# Designing a minibinder against a Rap1a immunity protein domain

The target is the Rap1a immunity protein domain-containing protein from Bradyrhizobium erythrophlei.

Target sequence: MRRTSLTVALIVDLSVPAFGGYIGSYADWRDLSAEQKSGYMMGAYDLGLNTMIENDLYSEANMRGISSCTQQSKLNSGMLVRLVETYYAQNPDSWTLPPSQVLTTGLFAMCKTYINNFRRAKGLDLLK

Starting binder: NLTIEEILEIAKEEFVEEEGLDADDVEIEQLADNFFTLTAEDAVLLVIIYEDKDGDLQANEVEFPKSEQQ

Computed backbone of the complex, before any changes:
């Protein structure tokens, strides 16, 4: 009799984007490694929060406020991960929300003073 | 000019007042040189300390109230 057959069952996880994106909920986020979470936060920050809508004064004030806030506070991607994880831990009703939306909500709260400085300078309504 | 510890004490006083907490129950954890959490019961306050233009320390804060919102 031949000795030893090793059979490796390869489970291939095919990631397809959900309606709201590739990482659409807390469940998807939870499955990410620490490195993947950090990379995701860098991508979400760069694309979603630094994109300015032309001729939209609110978009400009918000994005400049967040950029100034994160630069002065020296926020790194690991701190953004911690913000999102704290948000999810404290708000179980948010588990259906994508981490990019959770990040945006957290950054608006954290950087409210900076955003409001830019909004005030443009005569816009302030965040409460 | 406030120190980091004075800023954290002010943040703690406001946190306990707003949430109706006991100041002695607040735990402070440092996550980075300028990044702290204050936790009591199941409320959490994130505190990020930065230098303003004049070199004075300031804080950005995010509060997660007690679990009745969850």
């Amino acid at each position: 009799m031949r000795r030893t057959s090793l059979t490796v069952a390869l489970i291939v996880d095919l990631s397809v984007p959900a309606f709201g994106g590739y990482i659409g909920s807390y469940a998807d986020w939870r499955d990410l490694s620490a490195e993947q979470k950090s990379g995701y936060m860098m991508g979400a920050y760069d694309l979603g929060l630094n994109t300015m809508i032309e001729n939209d004064l609110y978009s400009e004030a918000n994005m400049r406020g967040i950029s100034s806030c994160t630069q002065q506070s020296k926020l790194n991607s690991g701190m953004l991960v911690r913000l999102v994880e704290t948000y999810y831990a404290q708000n179980p009703d948010s588990w259906t929300l994508p981490p990019s939306q959770v990040l945006t909500t957290g950054l608006f709260a954290m950087c409210k003073t900076y955003i409001n400085n830019f909004r005030r300078a443009k005569g816009l309504d302030l965040l409460k | 000019n406030l120190t980091i510890e004075e800023i954290l004490e002010i943040a703690k006083e406001e946190f306990v007042e707003e949430e109706g907490l006991d100041a002695d129950d607040v735990e402070i954890e440092q996550l980075a040189d300028n990044f702290f959490t204050l936790t009591a019961e199941d409320a959490v306050l994130l505190v990020i300390i930065y230098e303003d233009k004049d070199g004075d320390l300031q804080a950005n804060e995010v509060e997660f109230p007690k679990s009745e919102q969850q």

All structures and outcomes here come from comparing computed models, not from measurement.

## 1. Binder Glu29 and Leu31

In strand 1, glutamate 29 goes to aspartate and leucine 31 to alanine. The starting binder has no reliable placement, so neither has known contacts. The pair is predicted to be neutral. Placement stays uncertain, and the start remains the baseline.

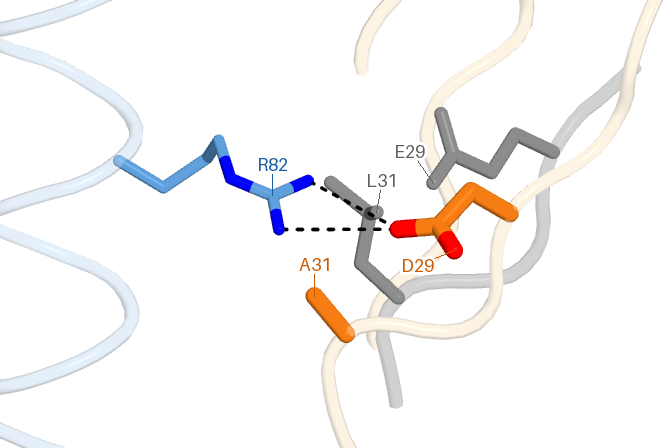
Glutamate 29 to aspartate and leucine 31 to alanine beside target Arg82, with old side chains gray, new ones orange and target residues blue. Here and below, any dashes link polar atoms that lie close in one sampled model; the text follows the consensus of the predictions, so the two can differ.

## 2. Binder Phe35

Phenylalanine 35 to tryptophan enlarges a strand 2 ring whose partners are still unknown. The calculation disfavors it, and offers no trustworthy structure to explain why.

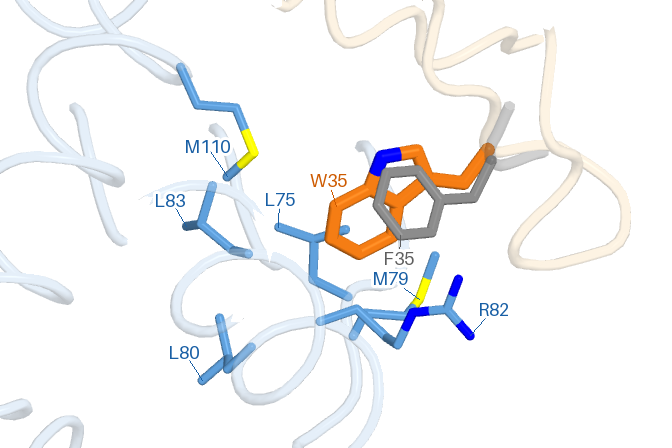
Phenylalanine 35 to tryptophan, with target Met79, Arg82 and Leu83.

## 3. Binder Ala32

Alanine 32 to glutamate lengthens a strand 1 residue that has no assigned contacts. This is predicted to improve binding and becomes the baseline. The binder now settles against the target's helices, with Glu32 on target Met79. The longer side chain may reach surface that alanine cannot.

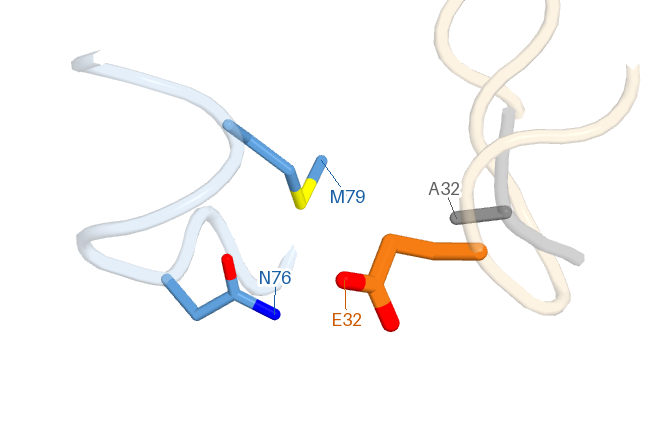
Alanine 32 to glutamate, with target Asn76 and Met79.

## 4. Binder Thr39, Ile49 and Tyr50

Strands 2 and 3 receive threonine 39 to aspartate, isoleucine 49 to valine and tyrosine 50 to phenylalanine. Only Tyr50 has steady partners, lying against target Gln72 and Ser73 and hydrogen-bonding to Tyr114. The set is predicted to be strongly deleterious. Reliable docking disappears, perhaps through the missing hydroxyl or because aspartate suits strands poorly.

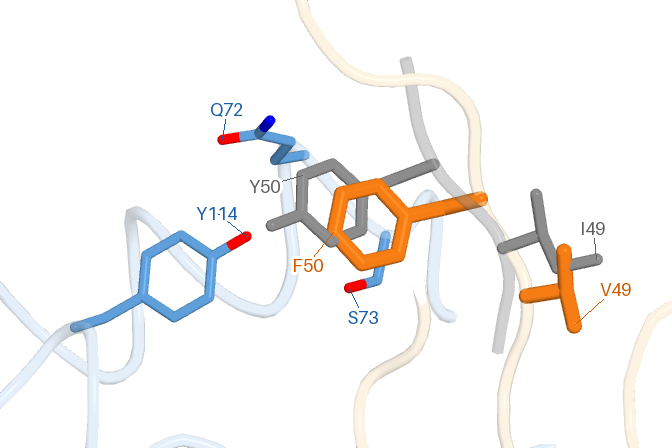
Tyrosine 50 to phenylalanine and isoleucine 49 to valine, with target Gln72, Ser73 and Tyr114.

## 5. Binder Glu29, Val62 and Pro65

Glutamate 29 to arginine accompanies valine 62 to isoleucine and proline 65 to lysine in strand 4. Glu29 grazes target Arg82, Val62 meets target Ala109 and Met110, and Pro65 has no steady partner. By the model, this variant is far less likely to bind. Its position is undefined; repulsion from Arg82 or crowding at binder position 62 could contribute.

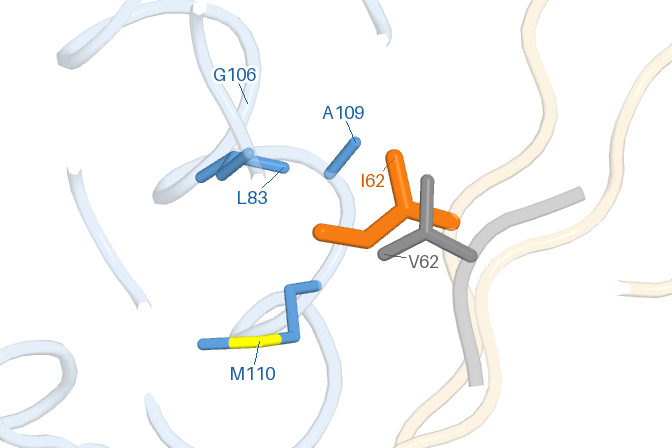
Valine 62 to isoleucine, with target Ala109 and Met110.

## 6. Binder Asp42 and Asn60

Aspartate 42 to glutamate and asparagine 60 to glutamine each add a methylene. Loop residue Asp42 brushes target Gln90, while Asn60 in strand 4 hydrogen-bonds to target Ser73. The calculation strongly disfavors the pair and cannot place the binder. The longer amide may misalign that bond.

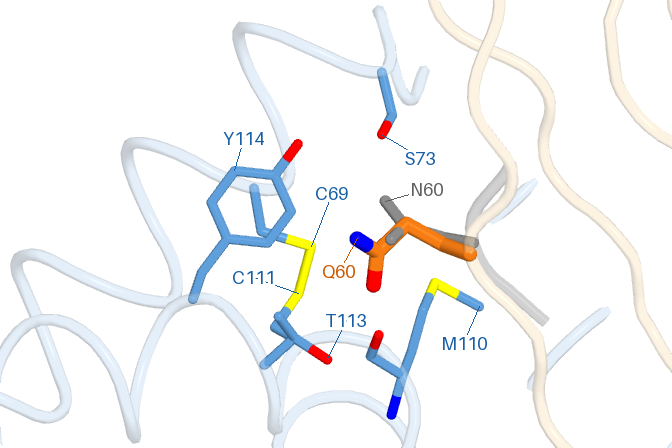
Asparagine 60 to glutamine, with target Ser73, Met110 and Tyr114.

## 7. Binder Tyr50

Tyrosine 50 to glutamine removes the aromatic side chain beside target Gln72, Ser73 and Tyr114. It is predicted to impair binding. Gln50 still contacts Ser73 and bonds to Tyr114, but leaves Gln72, and binder Asn60 loses its Ser73 bond. A polar tip apparently cannot substitute for the ring.

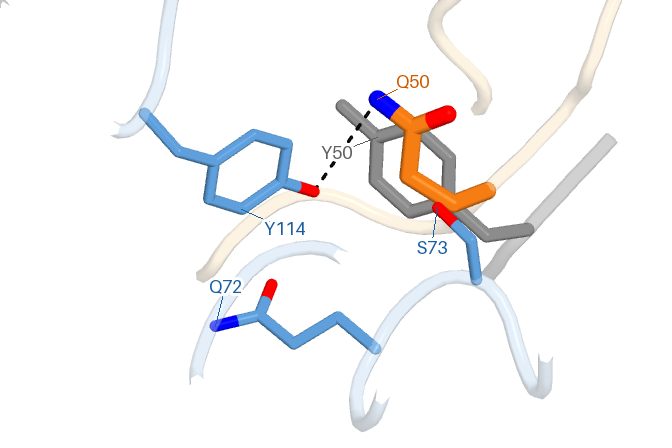
Tyrosine 50 to glutamine, with target Gln72, Ser73 and Tyr114.

## 8. Binder Val44 and Phe64

Valine 44 to leucine in strand 3 joins phenylalanine 64 to tyrosine in strand 4. Both original residues rest against target Thr86 and Gln90, and Phe64 also meets Tyr87. The pair is predicted to be highly deleterious, leaving no dependable complex. This patch may not accept extra bulk or a buried hydroxyl.

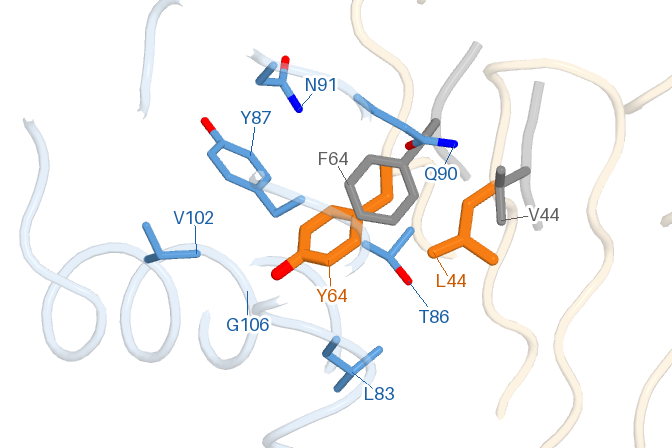
Phenylalanine 64 to tyrosine and valine 44 to leucine, with target Thr86, Tyr87 and Gln90.

## 9. Binder Tyr50

Tyrosine 50 to phenylalanine, now alone, deletes the hydroxyl bonded to target Tyr114. The calculation disfavors it. Phe50 retains only target Gln72. Together with variant 7, this suggests that both ring and hydroxyl help in this baseline.

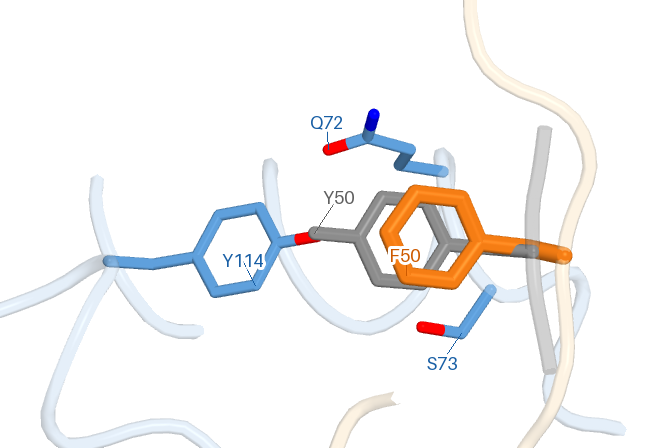
Tyrosine 50 to phenylalanine, with target Gln72, Ser73 and Tyr114.

## 10. Binder Asp42, Tyr50 and Phe64

This variant combines aspartate 42 to asparagine, tyrosine 50 to tryptophan and phenylalanine 64 to leucine. Asp42 skims target Gln90, Tyr50 sits at target Gln72 and Ser73, and Phe64 covers target Thr86, Tyr87 and Gln90. Binding is predicted to be greatly impaired. Docking becomes unreliable, possibly because two aromatic contacts change at once.

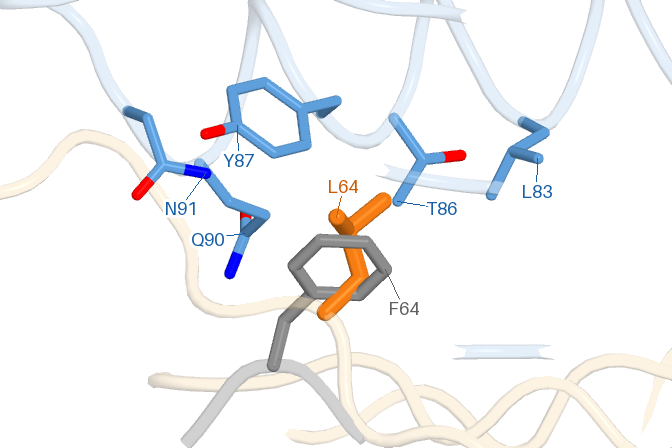
Phenylalanine 64 to leucine, overlaid on the earlier pose, with target Thr86, Tyr87 and Gln90.

## 11. Binder Leu31 and Phe35

Leucine 31 to methionine and phenylalanine 35 to leucine alter residues lying along target Arg82, with Phe35 also on Met79. The model makes this variant much less likely to bind and finds no settled orientation. Shape, beyond hydrophobicity alone, probably matters here.

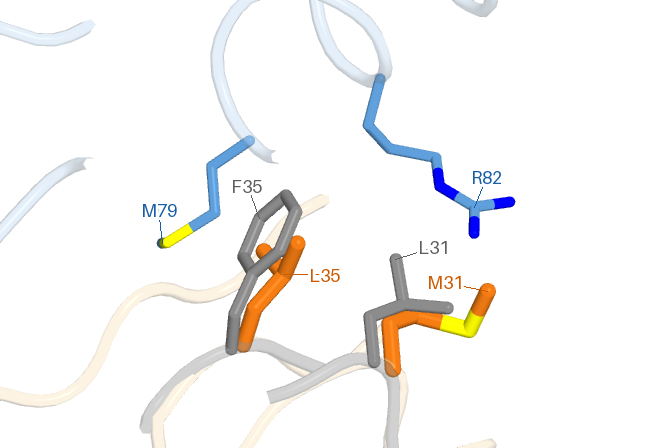
Phenylalanine 35 to leucine and leucine 31 to methionine, with target Met79 and Arg82.

## 12. Binder Thr37, Ile48 and Tyr50

The replacements are threonine 37 to serine, isoleucine 48 to valine and tyrosine 50 to phenylalanine. Thr37 in strand 2 lacks steady contacts, Ile48 in strand 3 meets target Leu75, Met79 and Met110, and Tyr50 bonds to target Tyr114. The set is predicted to be beneficial and is carried forward.

Val48 keeps those partners and adds target Ser73, while Phe50 covers target Gln72 and Ser73 without the Tyr114 bond. Phe50 alone is disfavored, so context matters: the smaller valine may let its ring settle closer.

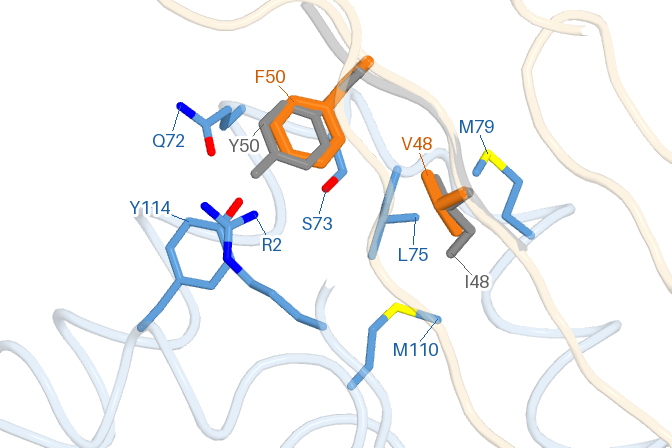
Isoleucine 48 to valine and tyrosine 50 to phenylalanine, with the old binder overlaid on the new pose near target Gln72, Ser73, Leu75 and Met110.

## 13. Binder Asp42 and Val62

Aspartate 42 to lysine comes with valine 62 to alanine. Asp42 currently has a backbone hydrogen bond to target Gln90, and Val62 contacts target Leu6 and Met110. The calculation favors the pair, which enters the baseline.

Lys42 has no steady partner, and Ala62 fits against target Ala109 and Met110. The binder shifts, trading some contacts for a Glu32 salt bridge and a Leu31 backbone bond to target Arg82. A small residue at 62 may allow a closer approach, although its effect is not isolated.

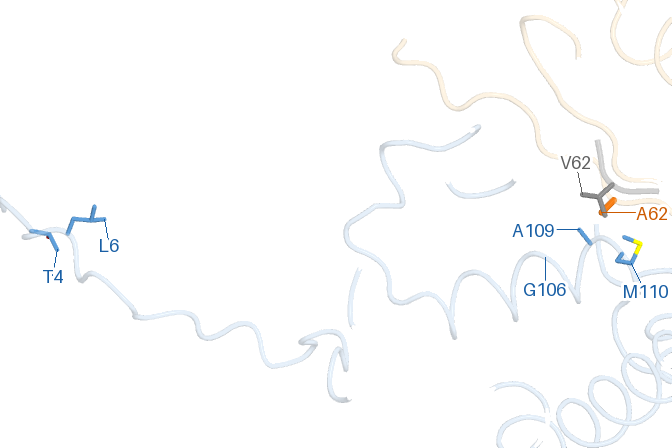
Valine 62 to alanine, with target Leu6, Ala109 and Met110.

## 14. Binder Glu61 and Phe64

Strand 4 takes glutamate 61 to isoleucine and phenylalanine 64 to isoleucine. Glu61 grazes target Ala109 and Met110; Phe64 contacts target Leu83, Thr86, Tyr87 and Gly106. The result is predicted to be neutral, and the baseline stands. Ile64 meets target Thr86, Tyr87 and Gln90, and a new backbone bond from binder Pro65 to target Asn91 may offset the missing ring.

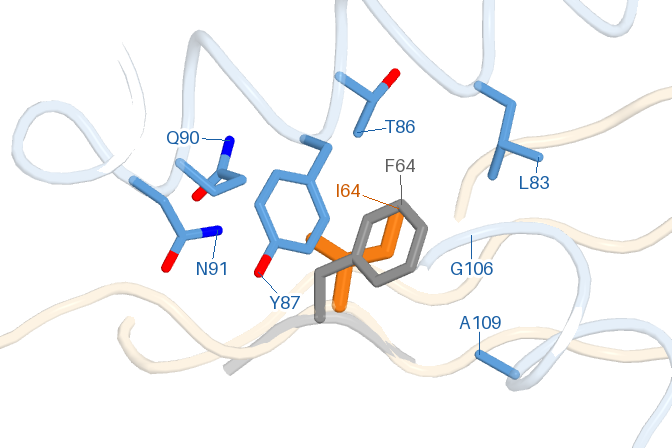
Phenylalanine 64 to isoleucine, with target Leu83, Thr86, Tyr87 and Gln90.

## 15. Binder Ala43, Phe50 and Ser67

Alanine 43 to valine and phenylalanine 50 to alanine in strand 3 accompany serine 67 to phenylalanine in a loop. Ala43 brushes target Gln90, Phe50 covers target Gln72 and Ser73, and Ser67 touches target Asn91 and bonds to Asp93. The calculation heavily disfavors this variant.

Phe67 gains a backbone bond with Gln90, but the Asp93 bond, the Gln72 contact and the Arg82 salt bridge go. Losing the ring at 50 is one plausible cause.

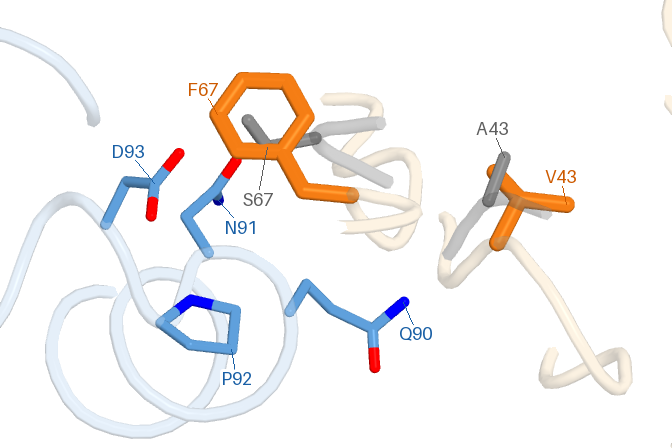
Serine 67 to phenylalanine and alanine 43 to valine, with target Gln90, Asn91 and Asp93.

## 16. Binder Glu63 and Lys66

Glutamate 63 to asparagine changes a strand 4 residue without steady contacts, and lysine 66 to arginine a loop residue that skims target Gln90. The pair is predicted to improve binding and is kept.

Neither gains a partner, so their own contacts do not explain the result. Elsewhere, binder Glu32 exchanges its salt bridge for a hydrogen bond to target Asn76, and binder Leu46 and Phe64 gain target Arg82 and Gln90, respectively.

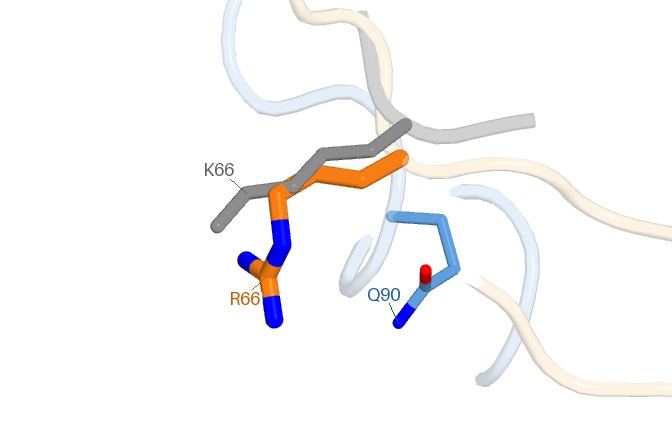
Lysine 66 to arginine, with target Gln90.

## 17. Binder Asn34

Asparagine 34 to methionine alters a loop residue in light contact with target Ser73 and Met79. By the model, binding is about as likely as before, and the baseline stays. Met34 finds no steady partner, suggesting a peripheral position.

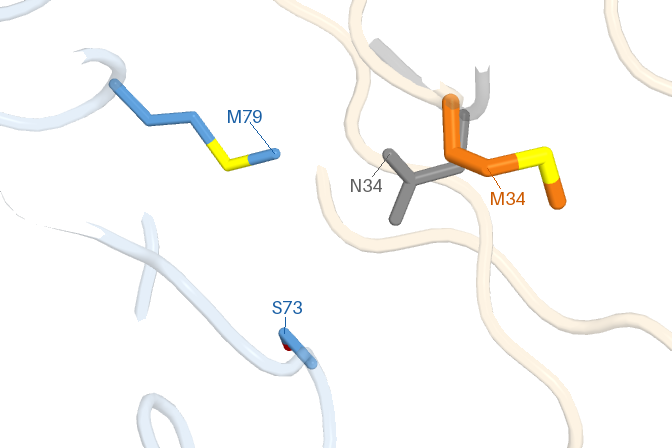
Asparagine 34 to methionine, with target Ser73 and Met79.

## 18. Binder Ala43 and Phe64

Alanine 43 to lysine is paired with phenylalanine 64 to leucine. Ala43 just reaches target Gln90, while Phe64 spans target Leu83, Thr86, Tyr87, Gln90 and Gly106. The pair is predicted to be strongly deleterious. Lys43 makes no lasting contact, and Leu64 keeps only Thr86 and Tyr87, probably underfilling the site.

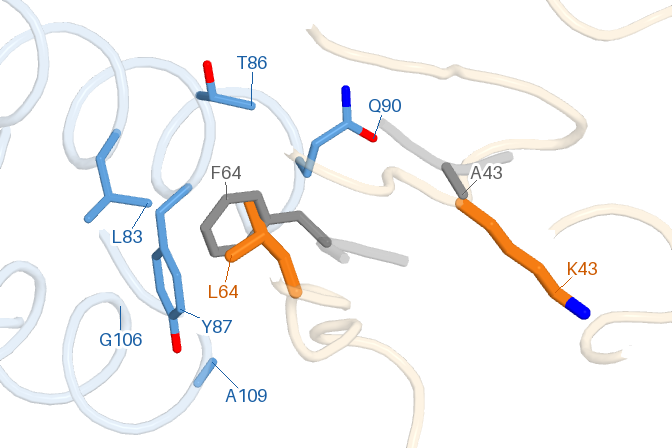
Phenylalanine 64 to leucine and alanine 43 to lysine, with target Leu83, Thr86, Tyr87 and Gln90.

## The resulting design

Variant 16 is the best overall and is predicted to bind far better than the start. It carries the replacements from variants 3, 12, 13 and 16.

Final binder: NLTIEEILEIAKEEFVEEEGLDADDVEIEQLEDNFFSLTAEKAVLLVVIFEDKDGDLQANEANFPRSEQQ

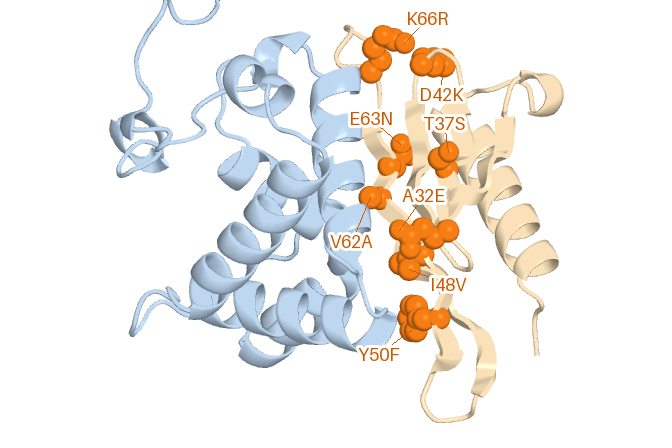
The final complex, with the target pale blue, the binder pale orange and side chains differing from the start as orange spheres.

The predictions favor a largely hydrophobic sheet laid across the target's helices. Binder Leu31 and Phe35 cover the target's Met79 and Arg82 patch, while binder Val44, Leu46 and Phe64 follow that helix toward Gln90. Compact residues, Val48 and Ala62, appear to suit the surface around target Met110. Binder Glu32, Asn60 and Ser67 add hydrogen bonds to target Asn76, Tyr114 and Gln90, respectively.

Binder position 50 favors tyrosine or phenylalanine, depending on its neighbors, and 64 suits phenylalanine, with isoleucine tolerated in one pairing. The calculations argue against tryptophan at 35 and against removing the ring at 50. They also disfavor larger residues at 44, 60 or 62, and leucine or tyrosine at 64, although that evidence comes only from combined replacements.